Engineer: The site features a tyrosine on a short helix of the target, a bacterial zinc finger DksA/TraR C4-type domain-containing protein.

The target sequence is: MTKTEKQQLRKIIALRIEETKEEIAELQELVKPIPLDASIGRISRMDAINNKTINESSLREKKQQLKKLERALDNSESDSFGVCTKCGGEIPFGRLEYMPHTTRCVNCVG

The starting minibinder is: SLKKHFLREFKRFLKYEKRLIEKYEKKMSEEQKKELEEFRKNFYKKIFNIFKNSKKSLKSYLKAEKLIEKAALFLDKFFEKNQ

Here is the predicted structure of the unmutated complex.
Amino acid sequence: MTKTEKQQLRKIIALRIEETKEEIAELQELVKPIPLDASIGRISRMDAINNKTINESSLREKKQQLKKLERALDNSESDSFGVCTKCGGEIPFGRLEYMPHTTRCVNCVG
Amino acid sequence: SLKKHFLREFKRFLKYEKRLIEKYEKKMSEEQKKELEEFRKNFYKKIFNIFKNSKKSLKSYLKAEKLIEKAALFLDKFFEKNQ
């Protein structure tokens, strides 16, 4: 991977970190406790409880994604950046441009 | 808003999909092209149906983002076979 490609990926990672922080903040507002005095009927409150559970799972996933992006930024100067951590294969630049937080090639994802 | 995040992710996916198709299209058999077209048709139908048949809600945007993630993985594996 060229020096220019690494620098482009660092800018992409920084942007994705900020975007992910924004999404986390929005999900955090959606997982806040549901007020007991809501005027909405029981069925609507049950729907809000179900959405809260789904949002908590999504929040955890986004927090993990943020950690991966932060690690990718820290490692972006390293010669191992863009190398699959499981098999040692090279991760294509186009895949890193799209998913800069990935540390595994398509065959090792999972 | 979560709509903003979804639209941003969808645009990135469309750009990535286009790049993969342009890179590998000449190497693909007619059977592979048909398989790809059928996958793409079904994927976009699923996205459309999420927003057609339900309120534009947080659940709809999160479900659609998960479909994009799965589609990107399919495309990566599909085009690896053509290398």
């Amino acid at each position: 991977m060229t020096k220019t490609e690494k620098q482009q990926l660092r800018k992409i990672i920084a942007l994705r970190i900020e975007e992910t922080k924004e999404e986390i903040a929005e999900l955090q507002e959606l997982v806040k406790p549901i007020p007991l005095d809501a005027s909405i009927g029981r069925i609507s409150r049950m729907d809000a409880i179900n959405n809260k559970t789904i949002n908590e799972s999504s929040l955890r996933e986004k927090k993990q994604q943020l950690k991966k992006l932060e690690r990718a930024l820290d490692n972006s100067e390293s010669d191992s950046f863009g190398v699959c951590t499981k098999c040692g294969g090279e991760i294509p630049f186009g895949r890193l441009e799209y998913m800069p937080h990935t540390t595994r090639c398509v065959n090792c994802v999972g | 808003s979560l709509k903003k995040h979804f639209l941003r992710e969808f645009k990135r996916f469309l750009k990535y999909e286009k790049r993969l198709i342009e890179k590998y299209e000449k190497k693909m058999s007619e059977e592979q092209k048909k398989e790809l077209e059928e996958f793409r048709k079904n994927f976009y139908k699923k996205i459309f149906n999420i927003f057609k048949n339900s309120k534009k809600s947080l659940k709809s945007y999160l479900k659609a983002e998960k479909l994009i993630e799965k589609a990107a993985l399919f495309l990566d594996k599909f085009f690896e076979k053509n290398q």

How do they meet?

Analyst: That tyrosine, target Y98, touches binder helices 1 and 3. Helix 1 also follows an acidic stretch of the target, E19, E22, E23 and E26, while helix 3 reaches from target I54 and N55 to the loop holding V106. All structures and outcomes here are computed predictions, and none has been checked by experiment.

Engineer: The first step is R8Y, in binder helix 1, where the arginine forms a salt bridge with target E19. What happens?

Analyst: It is predicted to be severely damaging. No reliable pose emerges, so there are no new contacts to examine. Losing a positive charge beside an acidic surface is a plausible cause.

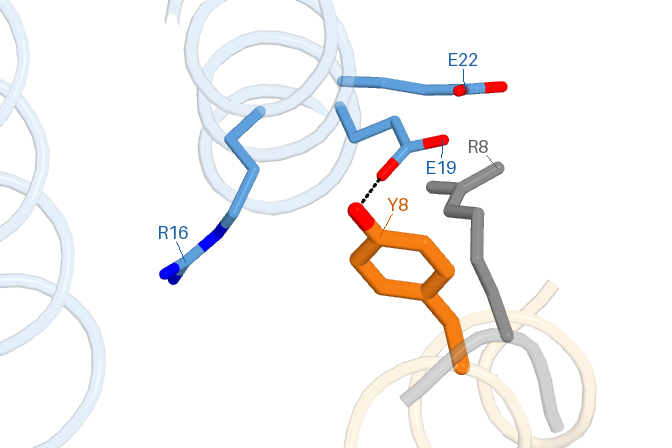
R8Y near target R16, E19 and E22, with the old side chain gray, the new one orange and target residues blue. In every panel, a dashed line is a polar contact in that particular model; only those that persist from model to model count as bonds in the text.

Engineer: What about R12L? One turn along, this arginine pairs with target E19 and lies against Y98 and the like-charged R16.

Analyst: The design ranks far lower, and the model cannot place it with confidence. The salt bridge and the long side chain's reach to target Y98 probably outweigh any repulsion from R16.

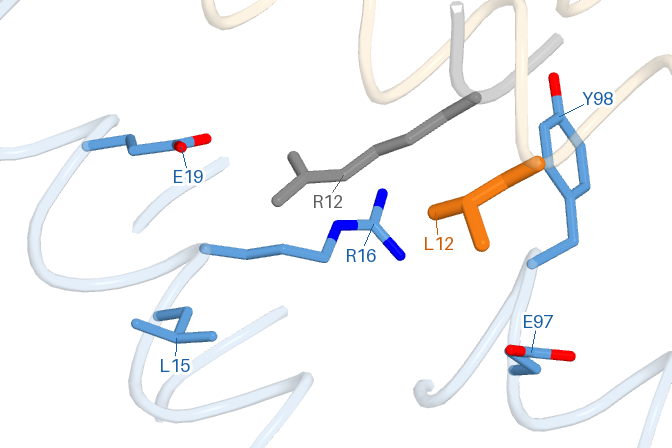
R12L among target L15, R16, E19, E97 and Y98.

Engineer: F13V shrinks a helix 1 residue that rests on target Y98. How does it fare?

Analyst: It is predicted to be tolerated, with no clear gain, so the parent sequence stays. Valine still touches target Y98, which suggests that this contact does not require an aromatic ring.

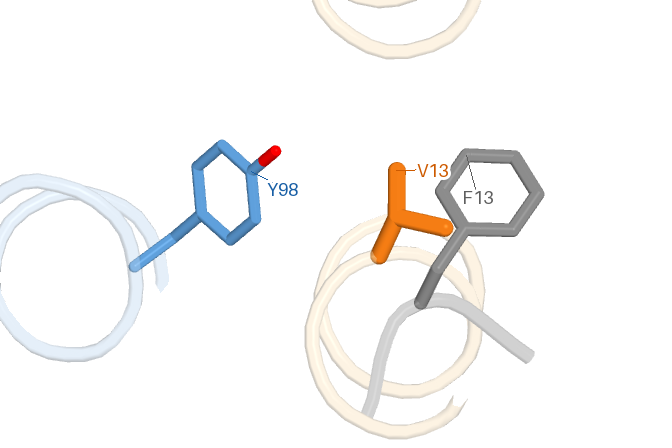
F13V beside target Y98.

Engineer: Next is Y16W/E80D. Binder Y16 lies against target R95 and Y98, while E80, in helix 3, touches target V106 and hydrogen-bonds to N107.

Analyst: The pair is inferior by the score. Tryptophan keeps target Y98 but trades R95 for M99, and the shorter aspartate keeps V106 but loses N107. Either loss could matter, and this step cannot separate them.

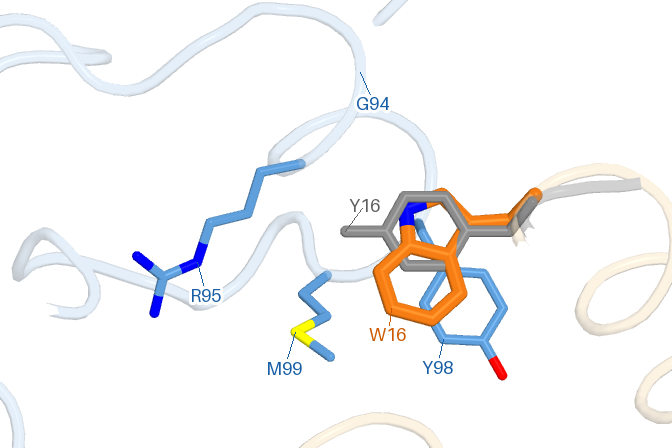
Y16W with target G94, R95, Y98 and M99.

Engineer: And F13M/K59R? The phenylalanine contacts target Y98, and the lysine, in helix 3, contacts target I54.

Analyst: That design is less likely to bind, by the model. Both new residues keep those partners, although binder H5 loses its hydrogen bond to target E26. The contacts at the mutated positions do not explain the decline.

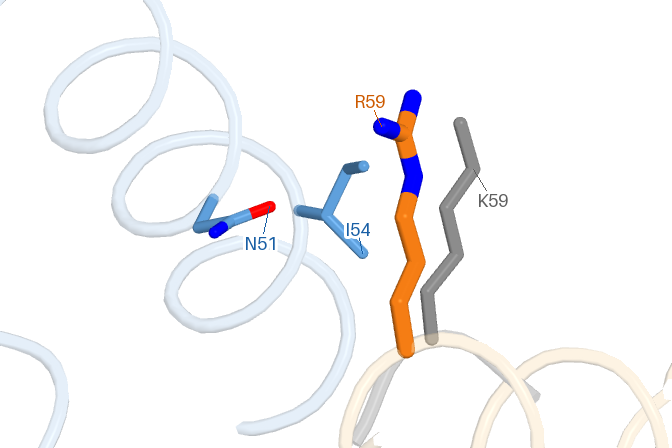
K59R near target N51 and I54.

Engineer: E80L replaces the glutamate that touches target V106 and hydrogen-bonds to N107. What does leucine do?

Analyst: It is predicted to be advantageous, and E80L enters the parent sequence. Leucine rests on target V106, while binder N82 picks up a backbone hydrogen bond to N107. A nonpolar side chain is presumably a better neighbour for valine than a carboxylate is.

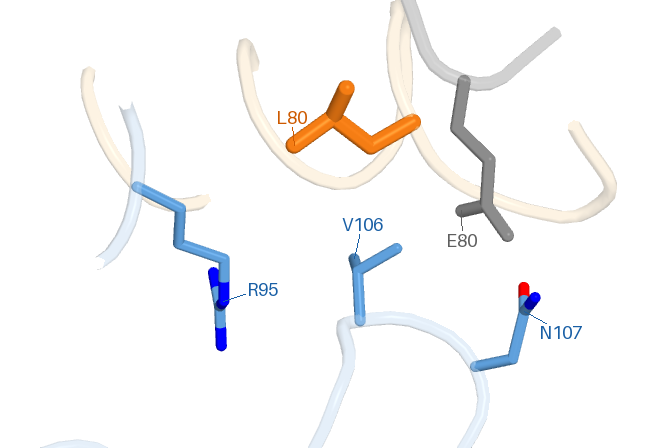
E80L beside target R95, V106 and N107.

Engineer: R8Y now comes on this new parent sequence, again replacing the arginine paired with target E19.

Analyst: It ranks lower and is dropped. This time there is a pose to inspect: tyrosine lies against target R16 and E19, but the salt bridge is gone, as is the one from binder R12 to E19. Both R8Y results suggest that a ring cannot substitute for the charge.

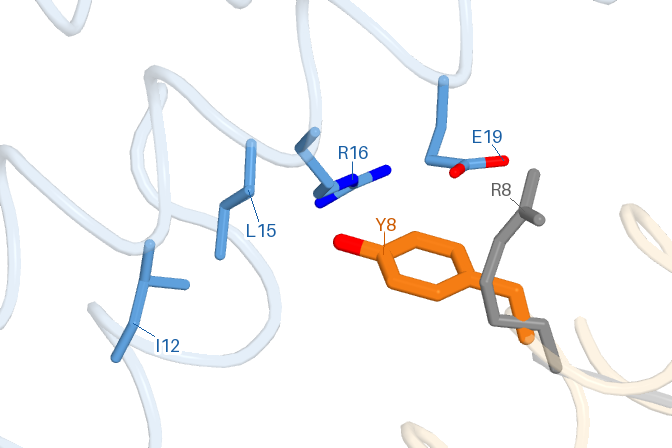
R8Y with target I12, L15, R16 and E19.

Engineer: How about L58S/Y61F, in helix 3? Binder L58 touches target N55, and Y61 has no consistent contact with the target.

Analyst: Together they are superior by the score, and both are carried forward. Binder S58 hydrogen-bonds to target N55, while F61 still has no regular partner. Elsewhere, binder L62 gains contact with target N55, and binder E65 pairs with target K62. A small hydroxyl may suit the asparagine's amide, but neither mutation can be credited alone.

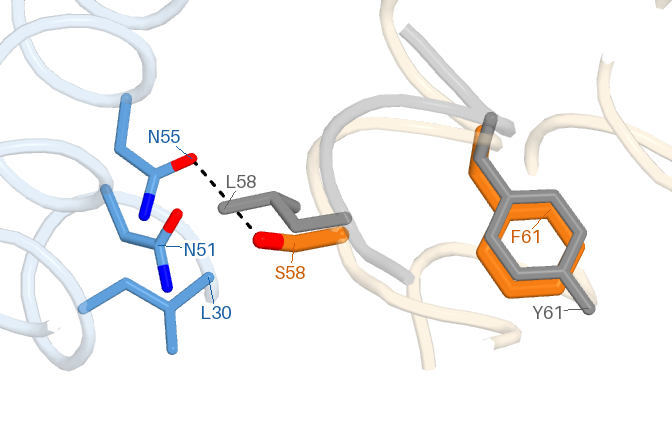
L58S/Y61F with target L30, N51 and N55.

Engineer: Then comes R8T/S58D, changing the arginine that pairs with target E19 and the serine bonded to target N55.

Analyst: This combination is predicted to be damaging. Threonine only grazes target E19, and aspartate sits against the nonpolar target L30 without the bond to N55. Each gives up a polar interaction, so either or both may be responsible.

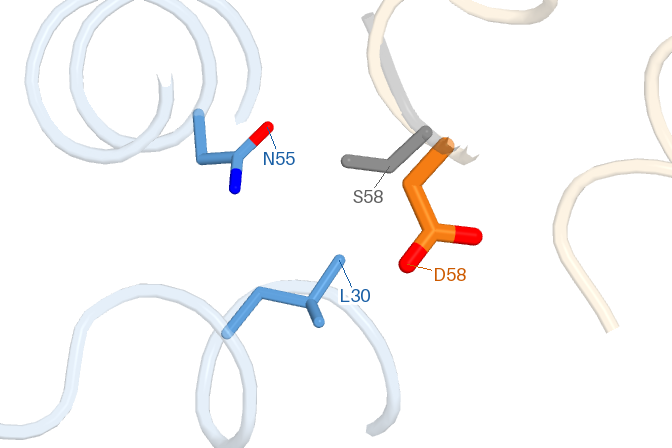
S58D near target L30 and N55.

Engineer: What of R12Q/F13M? Both old residues touch target Y98, and the arginine also contacts R16 and forms a salt bridge with E19.

Analyst: By the model, this design is far less likely to bind, and no dependable complex is predicted. The resemblance to R12L points toward the missing arginine, though a contribution from F13M cannot be excluded.

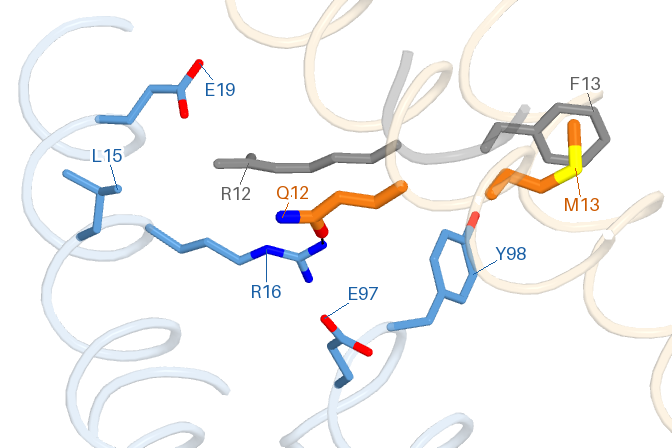
R12Q/F13M among target L15, R16, E19, E97 and Y98.

Engineer: R19H changes another helix 1 arginine, this one paired with target E97. Where does it land?

Analyst: It ranks about level with the parent sequence and is not adopted. Histidine just brushes target G94, and binder Y16 gains contact with that glycine. The salt bridge to target E97 therefore appears dispensable.

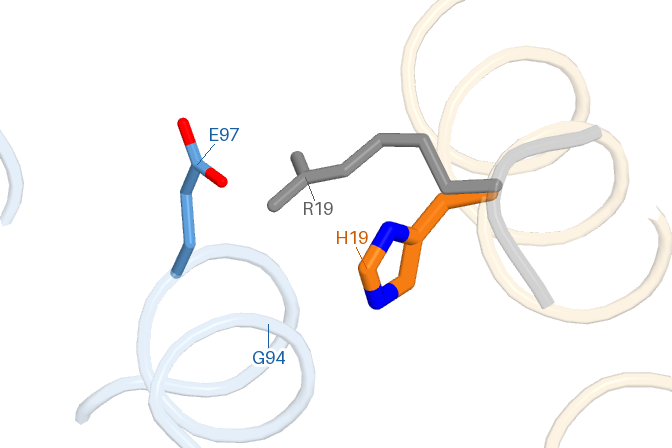
R19H beside target G94 and E97.

Engineer: In helix 3, D76S replaces an aspartate that forms a salt bridge with target R95. What follows?

Analyst: The design ranks higher, so D76S joins the parent sequence. Serine makes only glancing contact with target R95 and V106. However, binder L80 now leans on R95 and binder K77 hydrogen-bonds to the backbone of target G110, while binder F13 leaves Y98. The smaller residue may let this end of the helix settle against the target.

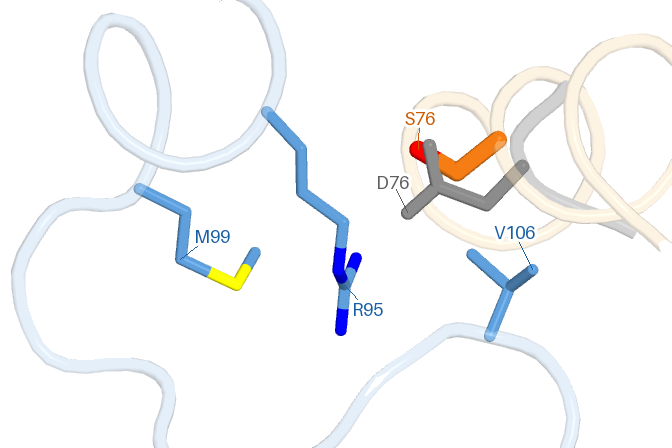
D76S with target R95, M99 and V106.

Engineer: K4R comes near the start of helix 1, where the lysine pairs with target E22.

Analyst: By the score, it is equivalent, and lysine stays. Arginine forms salt bridges with both target E22 and E26. The added pairing may be worth little because water competes for surface charges.

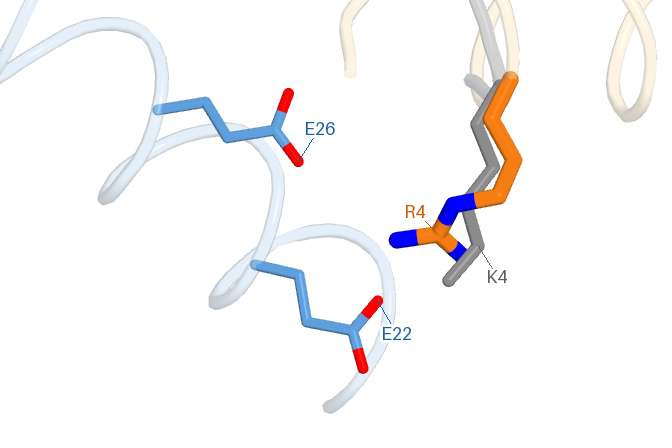
K4R near target E22 and E26.

Engineer: What about L2Q? This leucine nestles against target L27 and L30 and makes a backbone hydrogen bond to E26.

Analyst: It is markedly inferior by the score. Glutamine instead hydrogen-bonds to the target's N55 and S58, and binder S1 and H5 lose their bonds to target E26. New salt bridges from binder K4 and R8 do not compensate. The leucine probably anchors the start of helix 1 on a hydrophobic patch.

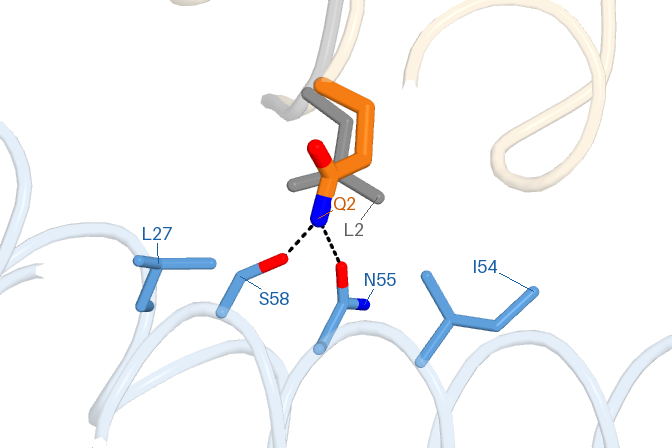
L2Q, with the old binder laid onto the new pose, near target L27, I54, N55 and S58.

Engineer: H5I replaces a histidine that touches target E22 and E23 and hydrogen-bonds to E26. How does that compare?

Analyst: The mutation is predicted to be tolerated, leaving the parent sequence unchanged. Isoleucine contacts target E23 and L27, while binder L2 loses its hold on L27. The new nonpolar contact may simply offset what is lost.

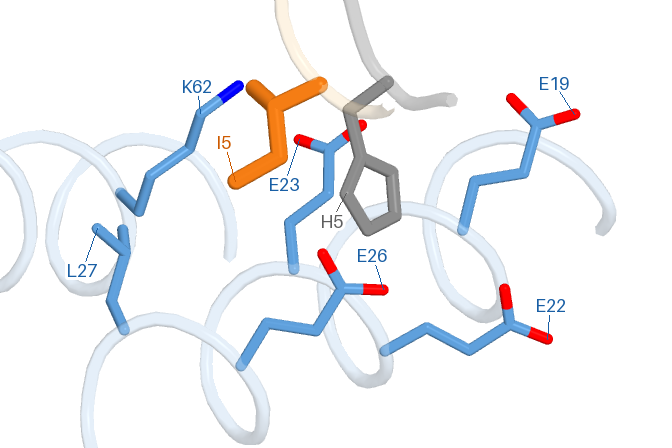
H5I among target E19, E22, E23, E26, L27 and K62.

Engineer: And H5M, putting a flexible side chain in place of that same histidine bonded to target E26?

Analyst: It ranks about the same, and histidine remains. Methionine also meets target E23 and L27, again with binder L2 losing L27. The histidine's hydrogen bond seems replaceable by packing.

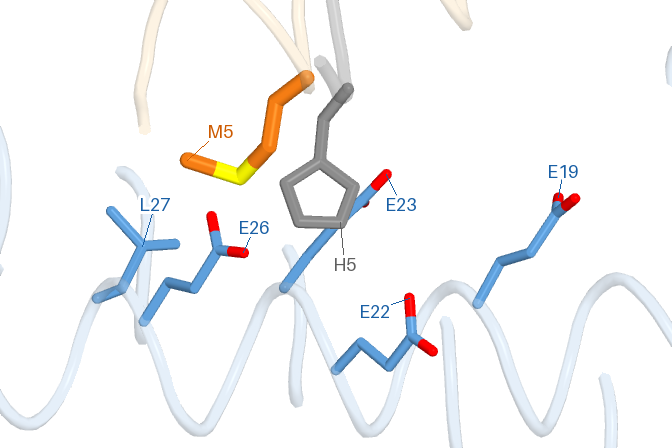
H5M among target E19, E22, E23, E26 and L27.

Engineer: Y16F takes the hydroxyl off the binder tyrosine lying against target R95 and Y98. What is the effect?

Analyst: The model makes it less likely to bind. Phenylalanine keeps target Y98, but both it and binder L80 lose R95. Since tryptophan also loses R95 in Y16W/E80D, tyrosine's shape and polar tip may help hold that arginine in place.

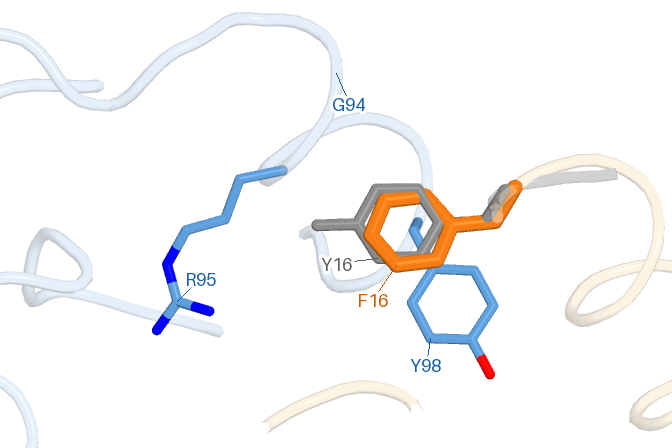
Y16F beside target G94, R95 and Y98.

Engineer: K59L swaps the helix 3 lysine resting on target I54 for leucine. How does it rank?

Analyst: It ranks alongside the parent sequence and is not kept. Leucine touches target N51 as well as I54, but binder S58 loses its bond to target N55, and binder E65 its pairing with target K62. Gains and losses plausibly cancel.

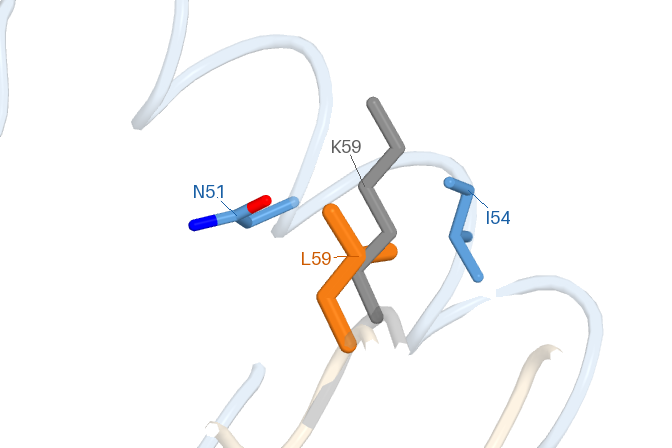
K59L near target N51 and I54.

Engineer: Which design is best overall?

Analyst: The one carrying L58S/Y61F/D76S/E80L. It ranks far higher than the start, and its interface is predicted with confidence.

Its sequence is: SLKKHFLREFKRFLKYEKRLIEKYEKKMSEEQKKELEEFRKNFYKKIFNIFKNSKKSSKSFLKAEKLIEKAALFLSKFFLKNQ

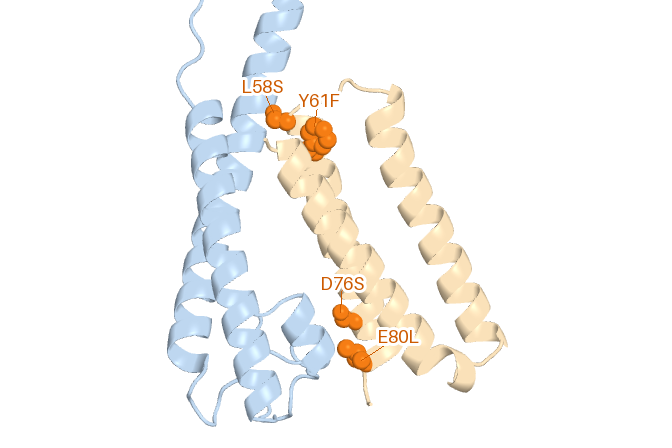
The whole final complex, with the target pale blue, the binder pale orange and side chains that differ from the start as orange spheres.

Engineer: So what does this target want from a binder?

Analyst: On helix 1, the predictions favor leucine at position 2 against target L27 and L30, arginines at 8 and 12 facing target E19, and tyrosine at 16 against target R95 and Y98. On helix 3, they favor a small serine at 76 and a nonpolar leucine at 80, near target R95 and V106. Serine at 58, bonded to target N55, is supported only together with phenylalanine at 61.

Binder positions 4, 5, 13, 19 and 59 accept the single mutations tried, and extra salt bridges do not necessarily help. The predictions argue against a polar side chain like glutamine at 2, removing the positive charge at 8 or 12, and giving up the hydroxyl at 16.